User: An arginine sits at the end of a helix in my target, an HTH arsR-type domain-containing protein from Pseudomonadota. How does my antibody Fv meet it?

Target: MTFRKTISSDIAQCSTSSHGAATDVLALSQSDVAVLAETFRLLGDQSRLKILLHCMRGSVAVGDIADSLDLSQSLVSHHLRLLRGARLVRGERQSKHIFYGIADQHVSQVLQDMASHISEDRSDD

Starting Fv: VH: QVQLVQSGAEVKKPGSSVKVSCKASGYSFRISDIHWVRQAPGQGLEWMGIIEILIDSKYYNQRFKGRVTITADESTSTAYMELSSLRSEDTAVYYCAREPGLGSYSFYWGQGTLVTVSS VL: DIVMTQTPLSLSVTPGQPASISCRSSQSDVFEYGSNYIHWYLQKPGQSPQLLIYKTSNRASGVPDRFSGSGSGTDFTLKISRVEAEDVGVYYCMQGANAQYTFGQGTKLEIK

Modelled complex:
Amino acid sequence: MTFRKTISSDIAQCSTSSHGAATDVLALSQSDVAVLAETFRLLGDQSRLKILLHCMRGSVAVGDIADSLDLSQSLVSHHLRLLRGARLVRGERQSKHIFYGIADQHVSQVLQDMASHISEDRSDD
Amino acid sequence: QVQLVQSGAEVKKPGSSVKVSCKASGYSFRISDIHWVRQAPGQGLEWMGIIEILIDSKYYNQRFKGRVTITADESTSTAYMELSSLRSEDTAVYYCAREPGLGSYSFYWGQGTLVTVSS
Amino acid sequence: DIVMTQTPLSLSVTPGQPASISCRSSQSDVFEYGSNYIHWYLQKPGQSPQLLIYKTSNRASGVPDRFSGSGSGTDFTLKISRVEAEDVGVYYCMQGANAQYTFGQGTKLEIK
Repeated sequence: MTFRKTISSDIAQCSTSSHGAATDVLALSQSDVAVLAETFRLLGDQSRLKILLHCMRGSVAVGDIADSLDLSQSLVSHHLRLLRGARLVRGERQSKHIFYGIADQHVSQVLQDMASHISEDRSDD
Repeated sequence: QVQLVQSGAEVKKPGSSVKVSCKASGYSFRISDIHWVRQAPGQGLEWMGIIEILIDSKYYNQRFKGRVTITADESTSTAYMELSSLRSEDTAVYYCAREPGLGSYSFYWGQGTLVTVSS
Repeated sequence: DIVMTQTPLSLSVTPGQPASISCRSSQSDVFEYGSNYIHWYLQKPGQSPQLLIYKTSNRASGVPDRFSGSGSGTDFTLKISRVEAEDVGVYYCMQGANAQYTFGQGTKLEIK
């Protein structure tokens, strides 16, 4: 994986800005850093991470996530509540079911970049 | 270059099983998602299932009612689709199709494998 | 189950003229980033299918800008602003949501 950190691109642009926006990494408050650290800690559970990665494909109901990953529905629901609380997924009720998907494209891009990074072979082209 | 090379054509009797292979080359097999799609003679495309290799997740079209099994072998970069209890209606060209990134939808298709089911 | 209905099923077009293909989903499915996704594939005679449009409106690499996709909810459209001879083949829409992937029945495009 050619690791193209959004941070390095944002740093080049943010050197001309003082606003505390998501793209201005150097202006993160102490409390923002704590939230970010908690967010990454939540990704450290293998089952929870698999659920999050599964949701990258699109919105999925709890039962289908459980079936696809061979996990219990109660475990999947538990992890989804944690992921939703960290704003890593969004849920929408449609009829009698709640469907979960990745919260936004920033979350999706970070996960995709990291997945590519760990699968990359360092052999030359 | 990216390639998906499928096993050769097969002739099968009703009631038997077929296992089609799909060997990937040209980039990382592990993060690829592999779809299986079939096309009966003169008909449209019918999605059969998908395997998400990185997380070992499998989804199947309910129309096959447990007759399809999709697997992958990372050591040989090969995906497999097995269809059991074959019927004459299963005569089709079977394609594997690679989705290179997680949710990228940028598919690379194999050449297809003709499976003929006849007595 | 989700059914994808394409109209027309067959289309005969004079070269240089526009073409439009509709795809309707039987369900308005769940959101991702606030939209329902469909994808468009072209299967040229004797070839495997190839991606034209992904996530409703994004052209795949190498696809000419005369191809465009649009739509939302249950109704989606593929447009070709000027049909060329190499555009002949069968066009399929596909929807992938809730662990279900469904192709439309196809639209055969021919040159008059």

Reply: That is Arg57. Target residues go unprefixed, while H: and L: mark the binder's heavy and light chains, each numbered sequentially. Every structure and binding verdict here comes from computation rather than experiment.

Arg57 forms salt bridges with H:Asp33, H:Glu52 and H:Glu99. Nearby, H:Ile55 rests against Lys50, Leu53, His54 and Leu69, while the light chain covers a strand surface around Phe99.

User: Would H:S57N bind more weakly than the starting design, or more strongly?

Reply: More weakly, the prediction says. H:Ser57, in CDR-H2, hydrogen-bonds to His54. Asparagine can also hydrogen-bond but may be too bulky here; the variant has no reliable pose to confirm that.

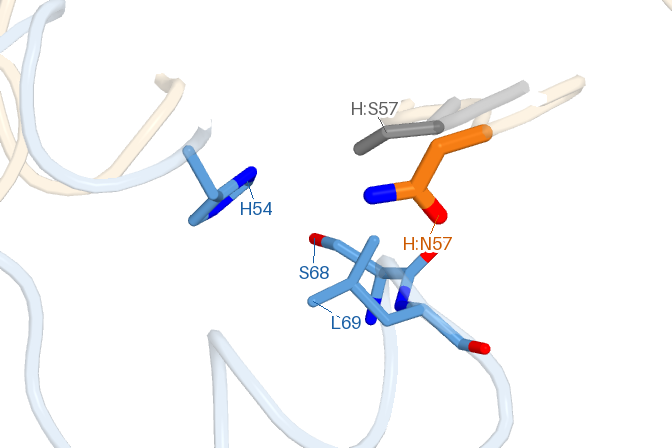
H:S57N overlaid on the earlier pose near His54, Ser68 and Leu69, with the old side chain gray, the new orange and target residues blue. Each close-up shows one of several predicted models, with close polar atoms joined by dashes; the text goes by what most predictions agree on, which may be fewer bonds.

User: Would H:E52H/H:Y59R/H:L102T/L:A97M help or hurt?

Reply: It is predicted to hurt. H:Glu52 and H:Tyr59 both engage His54 and Arg57, H:Leu102 lies against Met56, and L:Ala97 has no stable partner. The new arrangement is uncertain, but removing an acid and adding a positive charge beside Arg57 plausibly costs attraction.

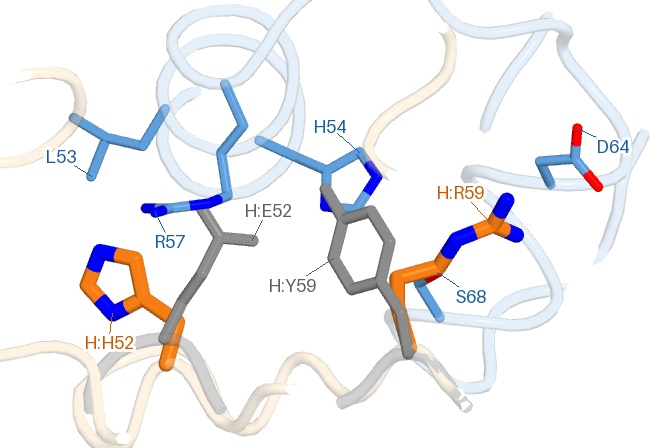
H:Y59R and H:E52H with His54, Arg57 and Asp64.

User: Is H:D33L/H:E52S harmful or helpful to the complex?

Reply: Harmful, as modelled. Both acids pair with Arg57, and neither leucine nor serine can offset its charge. That is the likely cause, though no dependable pose emerges.

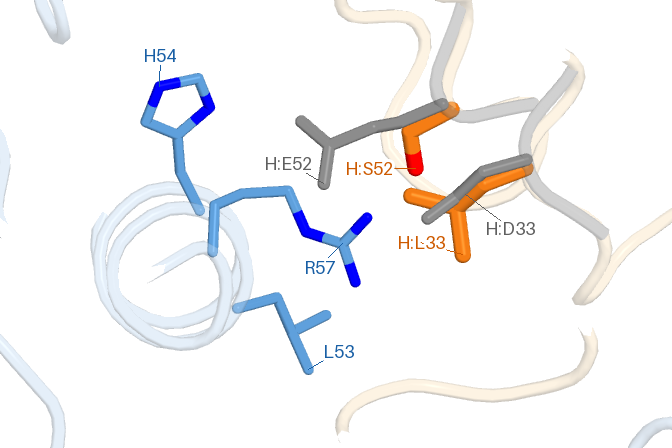
H:E52S and H:D33L with Leu53, His54 and Arg57.

User: What verdict would you give H:S57A/L:G34E/L:A97L/L:N98R?

Reply: Favourable; predicted binding rises, making this the incumbent, the design later mutations build on. H:Ala57 trades the His54 hydrogen bond for packing against Ser68 and Leu69. In CDR-L3, the longer L:Arg98 keeps the Phe99 contact and adds a hydrogen bond to Gln94. L:Glu34 only grazes the target and L:Leu97 makes no lasting contact, while unchanged L:Phe31 settles against Ser59, Tyr100 and Gly101. No mutation can be credited alone.

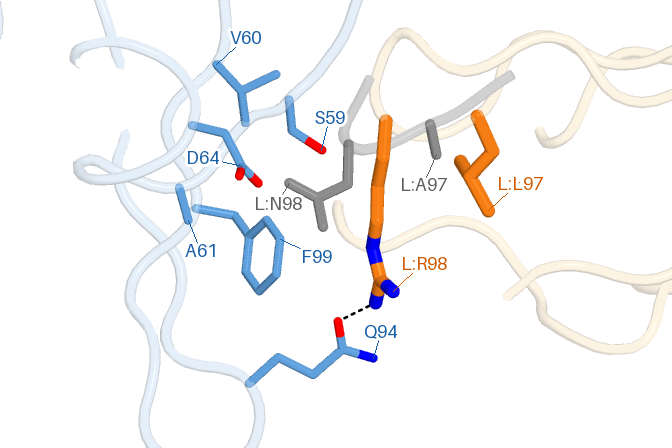
L:N98R and L:A97L with Ser59, Gln94 and Phe99.

User: How does H:A57L affect the thermodynamic favourability of binding?

Reply: It drops sharply in the prediction. Alanine's methyl fits against Ser68 and Leu69, whereas the leucine variant cannot be placed reliably. Together with the asparagine result, this suggests there is little room here, whatever the polarity.

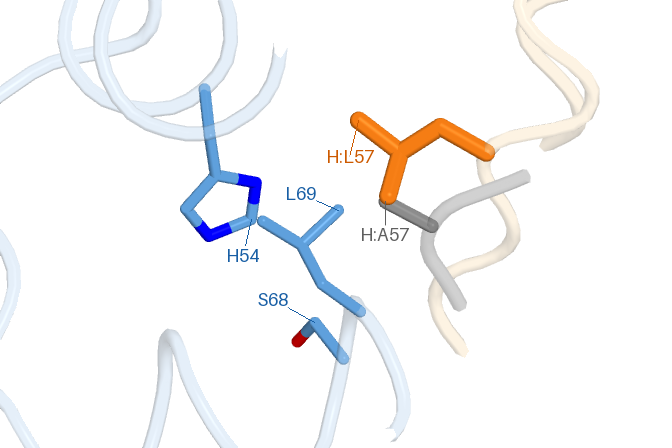
H:A57L with His54, Ser68 and Leu69.

User: Would ordering H:D33Q/H:A57F/H:Y59R/L:R98Q give me a better binder?

Reply: No, a much worse one is expected. The glutamines remove H:Asp33's charge from Arg57 and shorten the side chain reaching Gln94, while phenylalanine probably crowds Ser68 and Leu69. The new contacts are unresolved, as is each mutation's share.

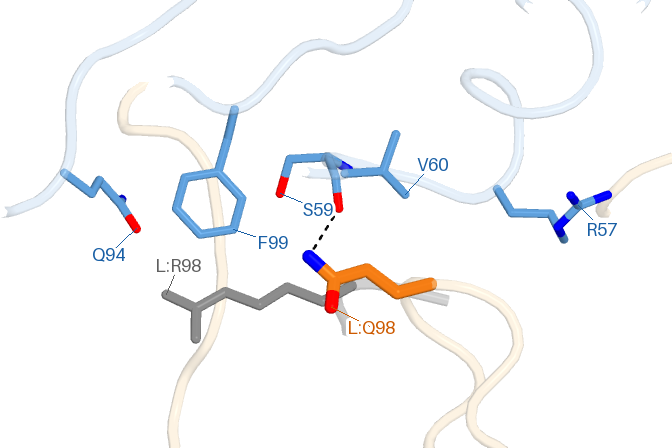
L:R98Q with Ser59, Gln94 and Phe99.

User: Would H:G26Y/H:H35E/H:I55M/L:V30T bind more weakly than the incumbent, or more strongly?

Reply: Far more weakly, by prediction. In the incumbent, H:Ile55 sits against the target's helices, L:Val30 touches Phe99, H:His35 skims Arg57 and H:Gly26 has no regular contact. Flexible methionine and polar threonine may spoil the hydrophobic fit, but there is no trustworthy pose to check.

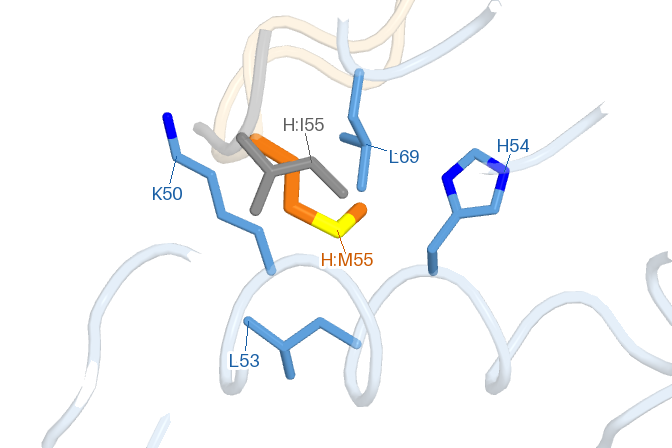
H:I55M with Lys50, Leu53, His54 and Leu69.

User: Would H:D33S/H:E99S help or hurt the interaction?

Reply: Hurt, according to the model. Both salt bridges to Arg57 disappear: H:Ser33 manages a hydrogen bond, and H:Ser99 loses touch. A neutral hydroxyl seems a poor substitute for a carboxylate beside this arginine.

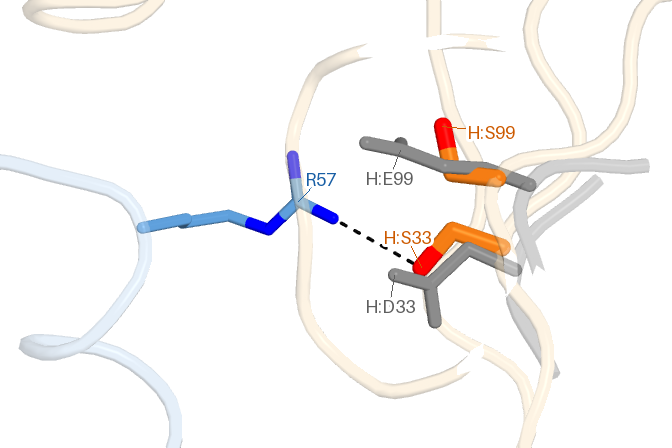
H:D33S and H:E99S with Arg57.

User: Is H:I31L/H:K58R/L:Y101P harmful or helpful?

Reply: Helpful in the prediction, so all three carry forward. H:Leu31 still touches Ser119, and H:Arg58 keeps its backbone pairing with Ser68 while gaining further hydrogen bonding there. L:Pro101 gives up tyrosine's hydrogen bond to Arg57, but H:His35 supplies one, and L:Arg98 and the L:Leu97 backbone now bond to Ser59. Proline may reshape CDR-L3, though this round doesn't isolate it.

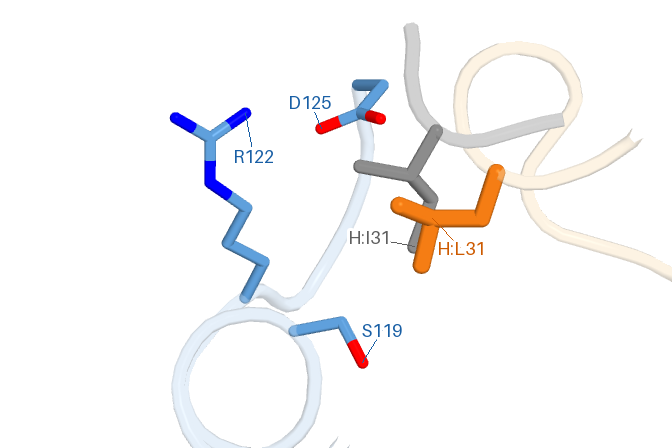
H:I31L with Ser119, Arg122 and Asp125.

User: What is your verdict on H:I55N/L:G96Y/L:R98L?

Reply: Very unfavourable; computed binding falls steeply. Asparagine puts a polar group where H:Ile55 meets Leu53 and Leu69, leucine cannot reproduce L:Arg98's hydrogen bonds to Ser59 and Gln94, and tyrosine adds bulk near Arg57. With no credible pose, each remains a suspect.

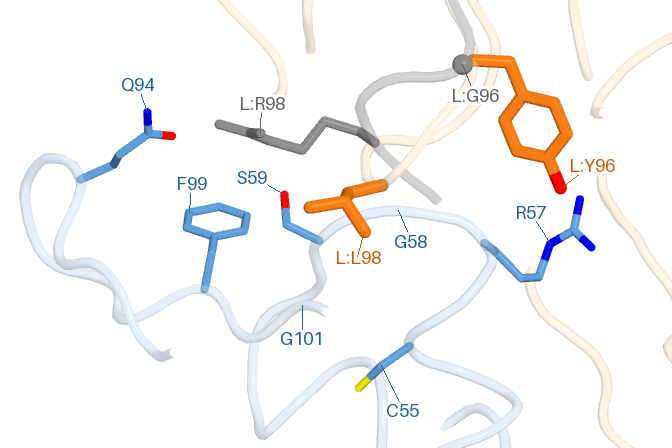
L:R98L and L:G96Y overlaid on the earlier pose, with Arg57, Ser59, Gln94 and Phe99.

User: What happens to the favourability of binding with H:G101I/L:E32S?

Reply: It is predicted to rise, giving a new incumbent. Neither new side chain holds the target steadily; previously, L:Glu32 merely brushed Arg90. However, H:Leu102 moves from Met56 onto Gln112, Ala115 and Ser116, while H:His35 and H:Ile50 lose contacts with Arg57. Replacing a flexible glycine may steer CDR-H3 toward that new patch, so the benefit looks indirect.

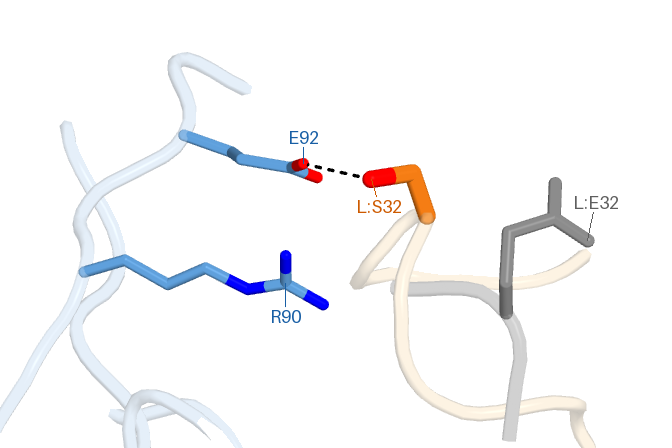
L:E32S with Arg90 and Glu92, the old binder overlaid on the new pose.

User: Would I get a better binder by ordering H:L102Y/L:Y33Q?

Reply: No, a worse one, as computed. H:Tyr102 lies against Leu53 and Met56, leaving the helical patch that leucine covers, and L:Gln33 loses the ring's packing against Arg90 and Asp104. Renewed contacts around Arg57 apparently don't make up the difference.

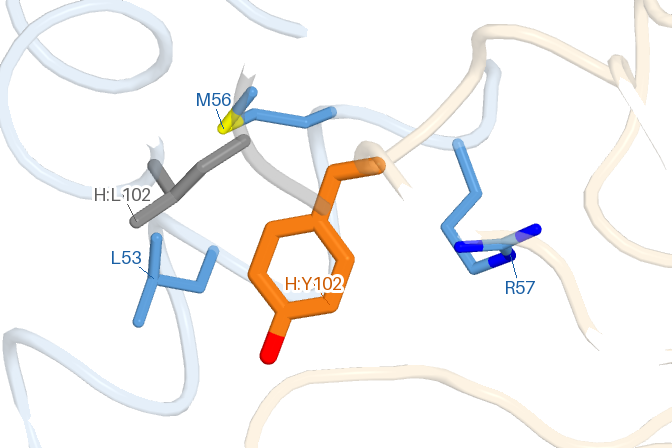
H:L102Y with Leu53, Met56 and Arg57, the old binder overlaid on the new pose.

User: Would L:D29L make binding weaker or stronger?

Reply: Much stronger, the model says, and it becomes the incumbent. The contacts don't explain it: L:Asp29 hardly reaches Gln94, and leucine has no consistent partner. Removing the charge might alter how CDR-L1 sits, but that is conjecture.

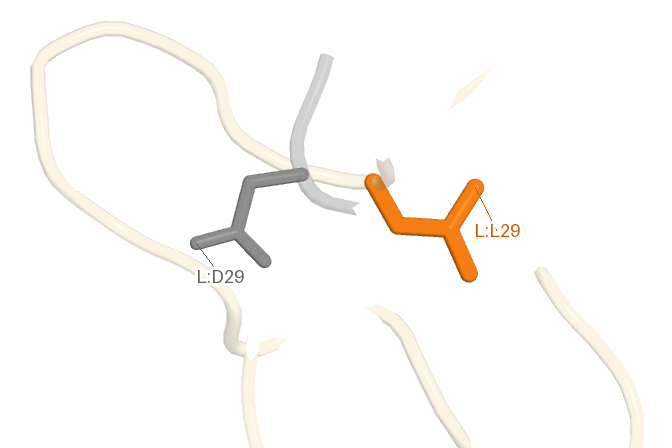
L:D29L, with no target residue close enough to draw.

User: Does L:S32A help or hurt?

Reply: Neither, really; predicted binding is about level, so the incumbent keeps serine. Both residues hydrogen-bond to Glu92 through their backbone, which probably makes the hydroxyl dispensable. Alanine's added contact with Arg90 brings no clear gain.

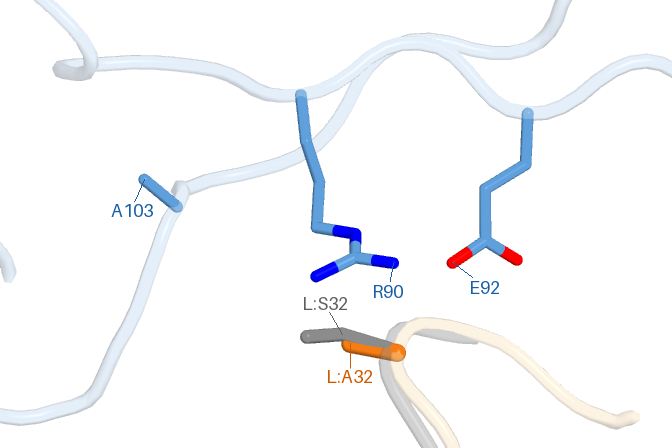
L:S32A with Arg90, Glu92 and Ala103.

User: Is H:D33S/L:S32K/L:G96S harmful or helpful?

Reply: Harmful, in the model. H:Ser33 reduces a salt bridge with Arg57 to a hydrogen bond, although H:Glu52 regains its own bridge. L:Lys32 adds bonds to the Ile102 and Ala103 backbone, and L:Ser96, like glycine, scarcely meets Arg57. Elsewhere, H:Leu102 cedes Ala115 and Ser116 to H:Leu31. Losing the aspartate may outweigh the gains, consistent with earlier rounds.

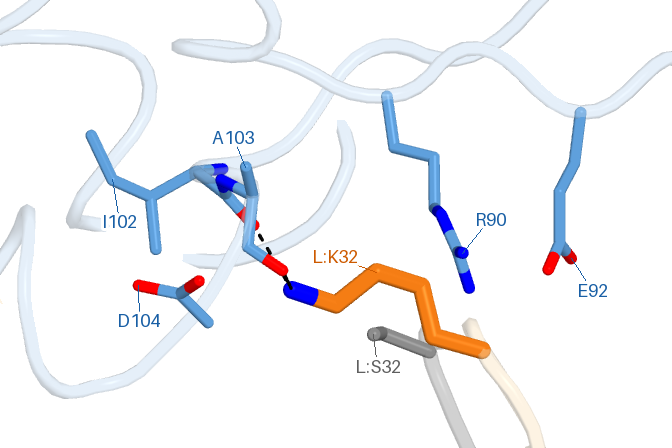
L:S32K with Arg90, Glu92, Ile102 and Ala103.

User: And your verdict on H:D33S/H:A57G/H:E99I/H:I101Q?

Reply: Strongly unfavourable; predicted binding drops a long way. The binder shifts, and neither H:Ser33 nor H:Ile99 holds Arg57 as the acids do. H:Gln101 reaches that arginine and bonds to its backbone, but offers no countercharge. H:Gly57, lacking a methyl, loses most of the contact with Ser68 and Leu69.

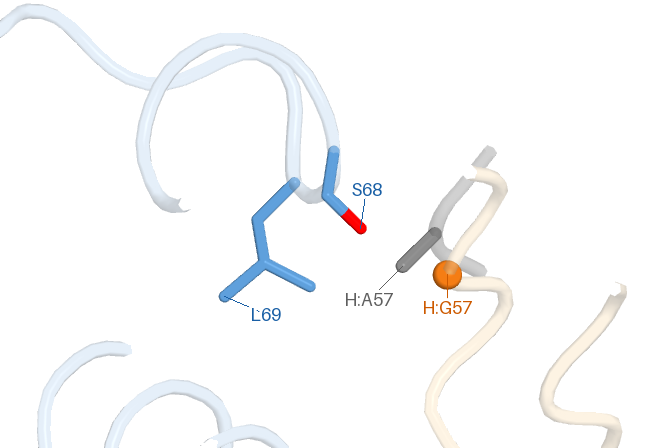
H:A57G with Ser68 and Leu69.

User: Which design comes out best overall, and what does this target want?

Reply: The incumbent from round thirteen, predicted to bind far better than the start. It carries H:I31L/H:S57A/H:K58R/H:G101I and L:D29L/L:E32S/L:G34E/L:A97L/L:N98R/L:Y101P.

Final Fv: VH: QVQLVQSGAEVKKPGSSVKVSCKASGYSFRLSDIHWVRQAPGQGLEWMGIIEILIDARYYNQRFKGRVTITADESTSTAYMELSSLRSEDTAVYYCAREPILGSYSFYWGQGTLVTVSS VL: DIVMTQTPLSLSVTPGQPASISCRSSQSLVFSYESNYIHWYLQKPGQSPQLLIYKTSNRASGVPDRFSGSGSGTDFTLKISRVEAEDVGVYYCMQGLRAQPTFGQGTKLEIK

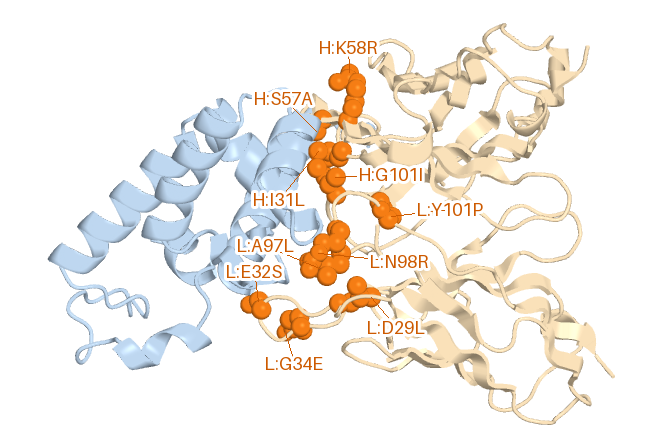
The whole final complex, target pale blue and binder pale orange, with side chains that differ from the start as orange spheres.

The predictions favour acids around Arg57: H:Asp33 and H:Glu99 for salt bridges, with H:Glu52 alongside, bonding to His54. On the helices they favour aliphatic side chains: H:Ile55 against Leu53 and Leu69, a small H:Ala57 beside Ser68, and H:Leu102 against Ala115 and Ser116. Across the strands, aromatic L:Phe31 provides broad packing, and long, polar L:Arg98 lies on Phe99 while bonding to Ser59 and Gln94. They also strongly prefer L:Leu29 to aspartate, for reasons the contacts leave open.

The clearest thing to avoid is bulk in place of H:Ala57, which single mutations show. Combined mutations also argue against neutralising the acids around Arg57, or giving up the packing and hydrogen bonds of H:Ile55, H:Leu102 and L:Arg98.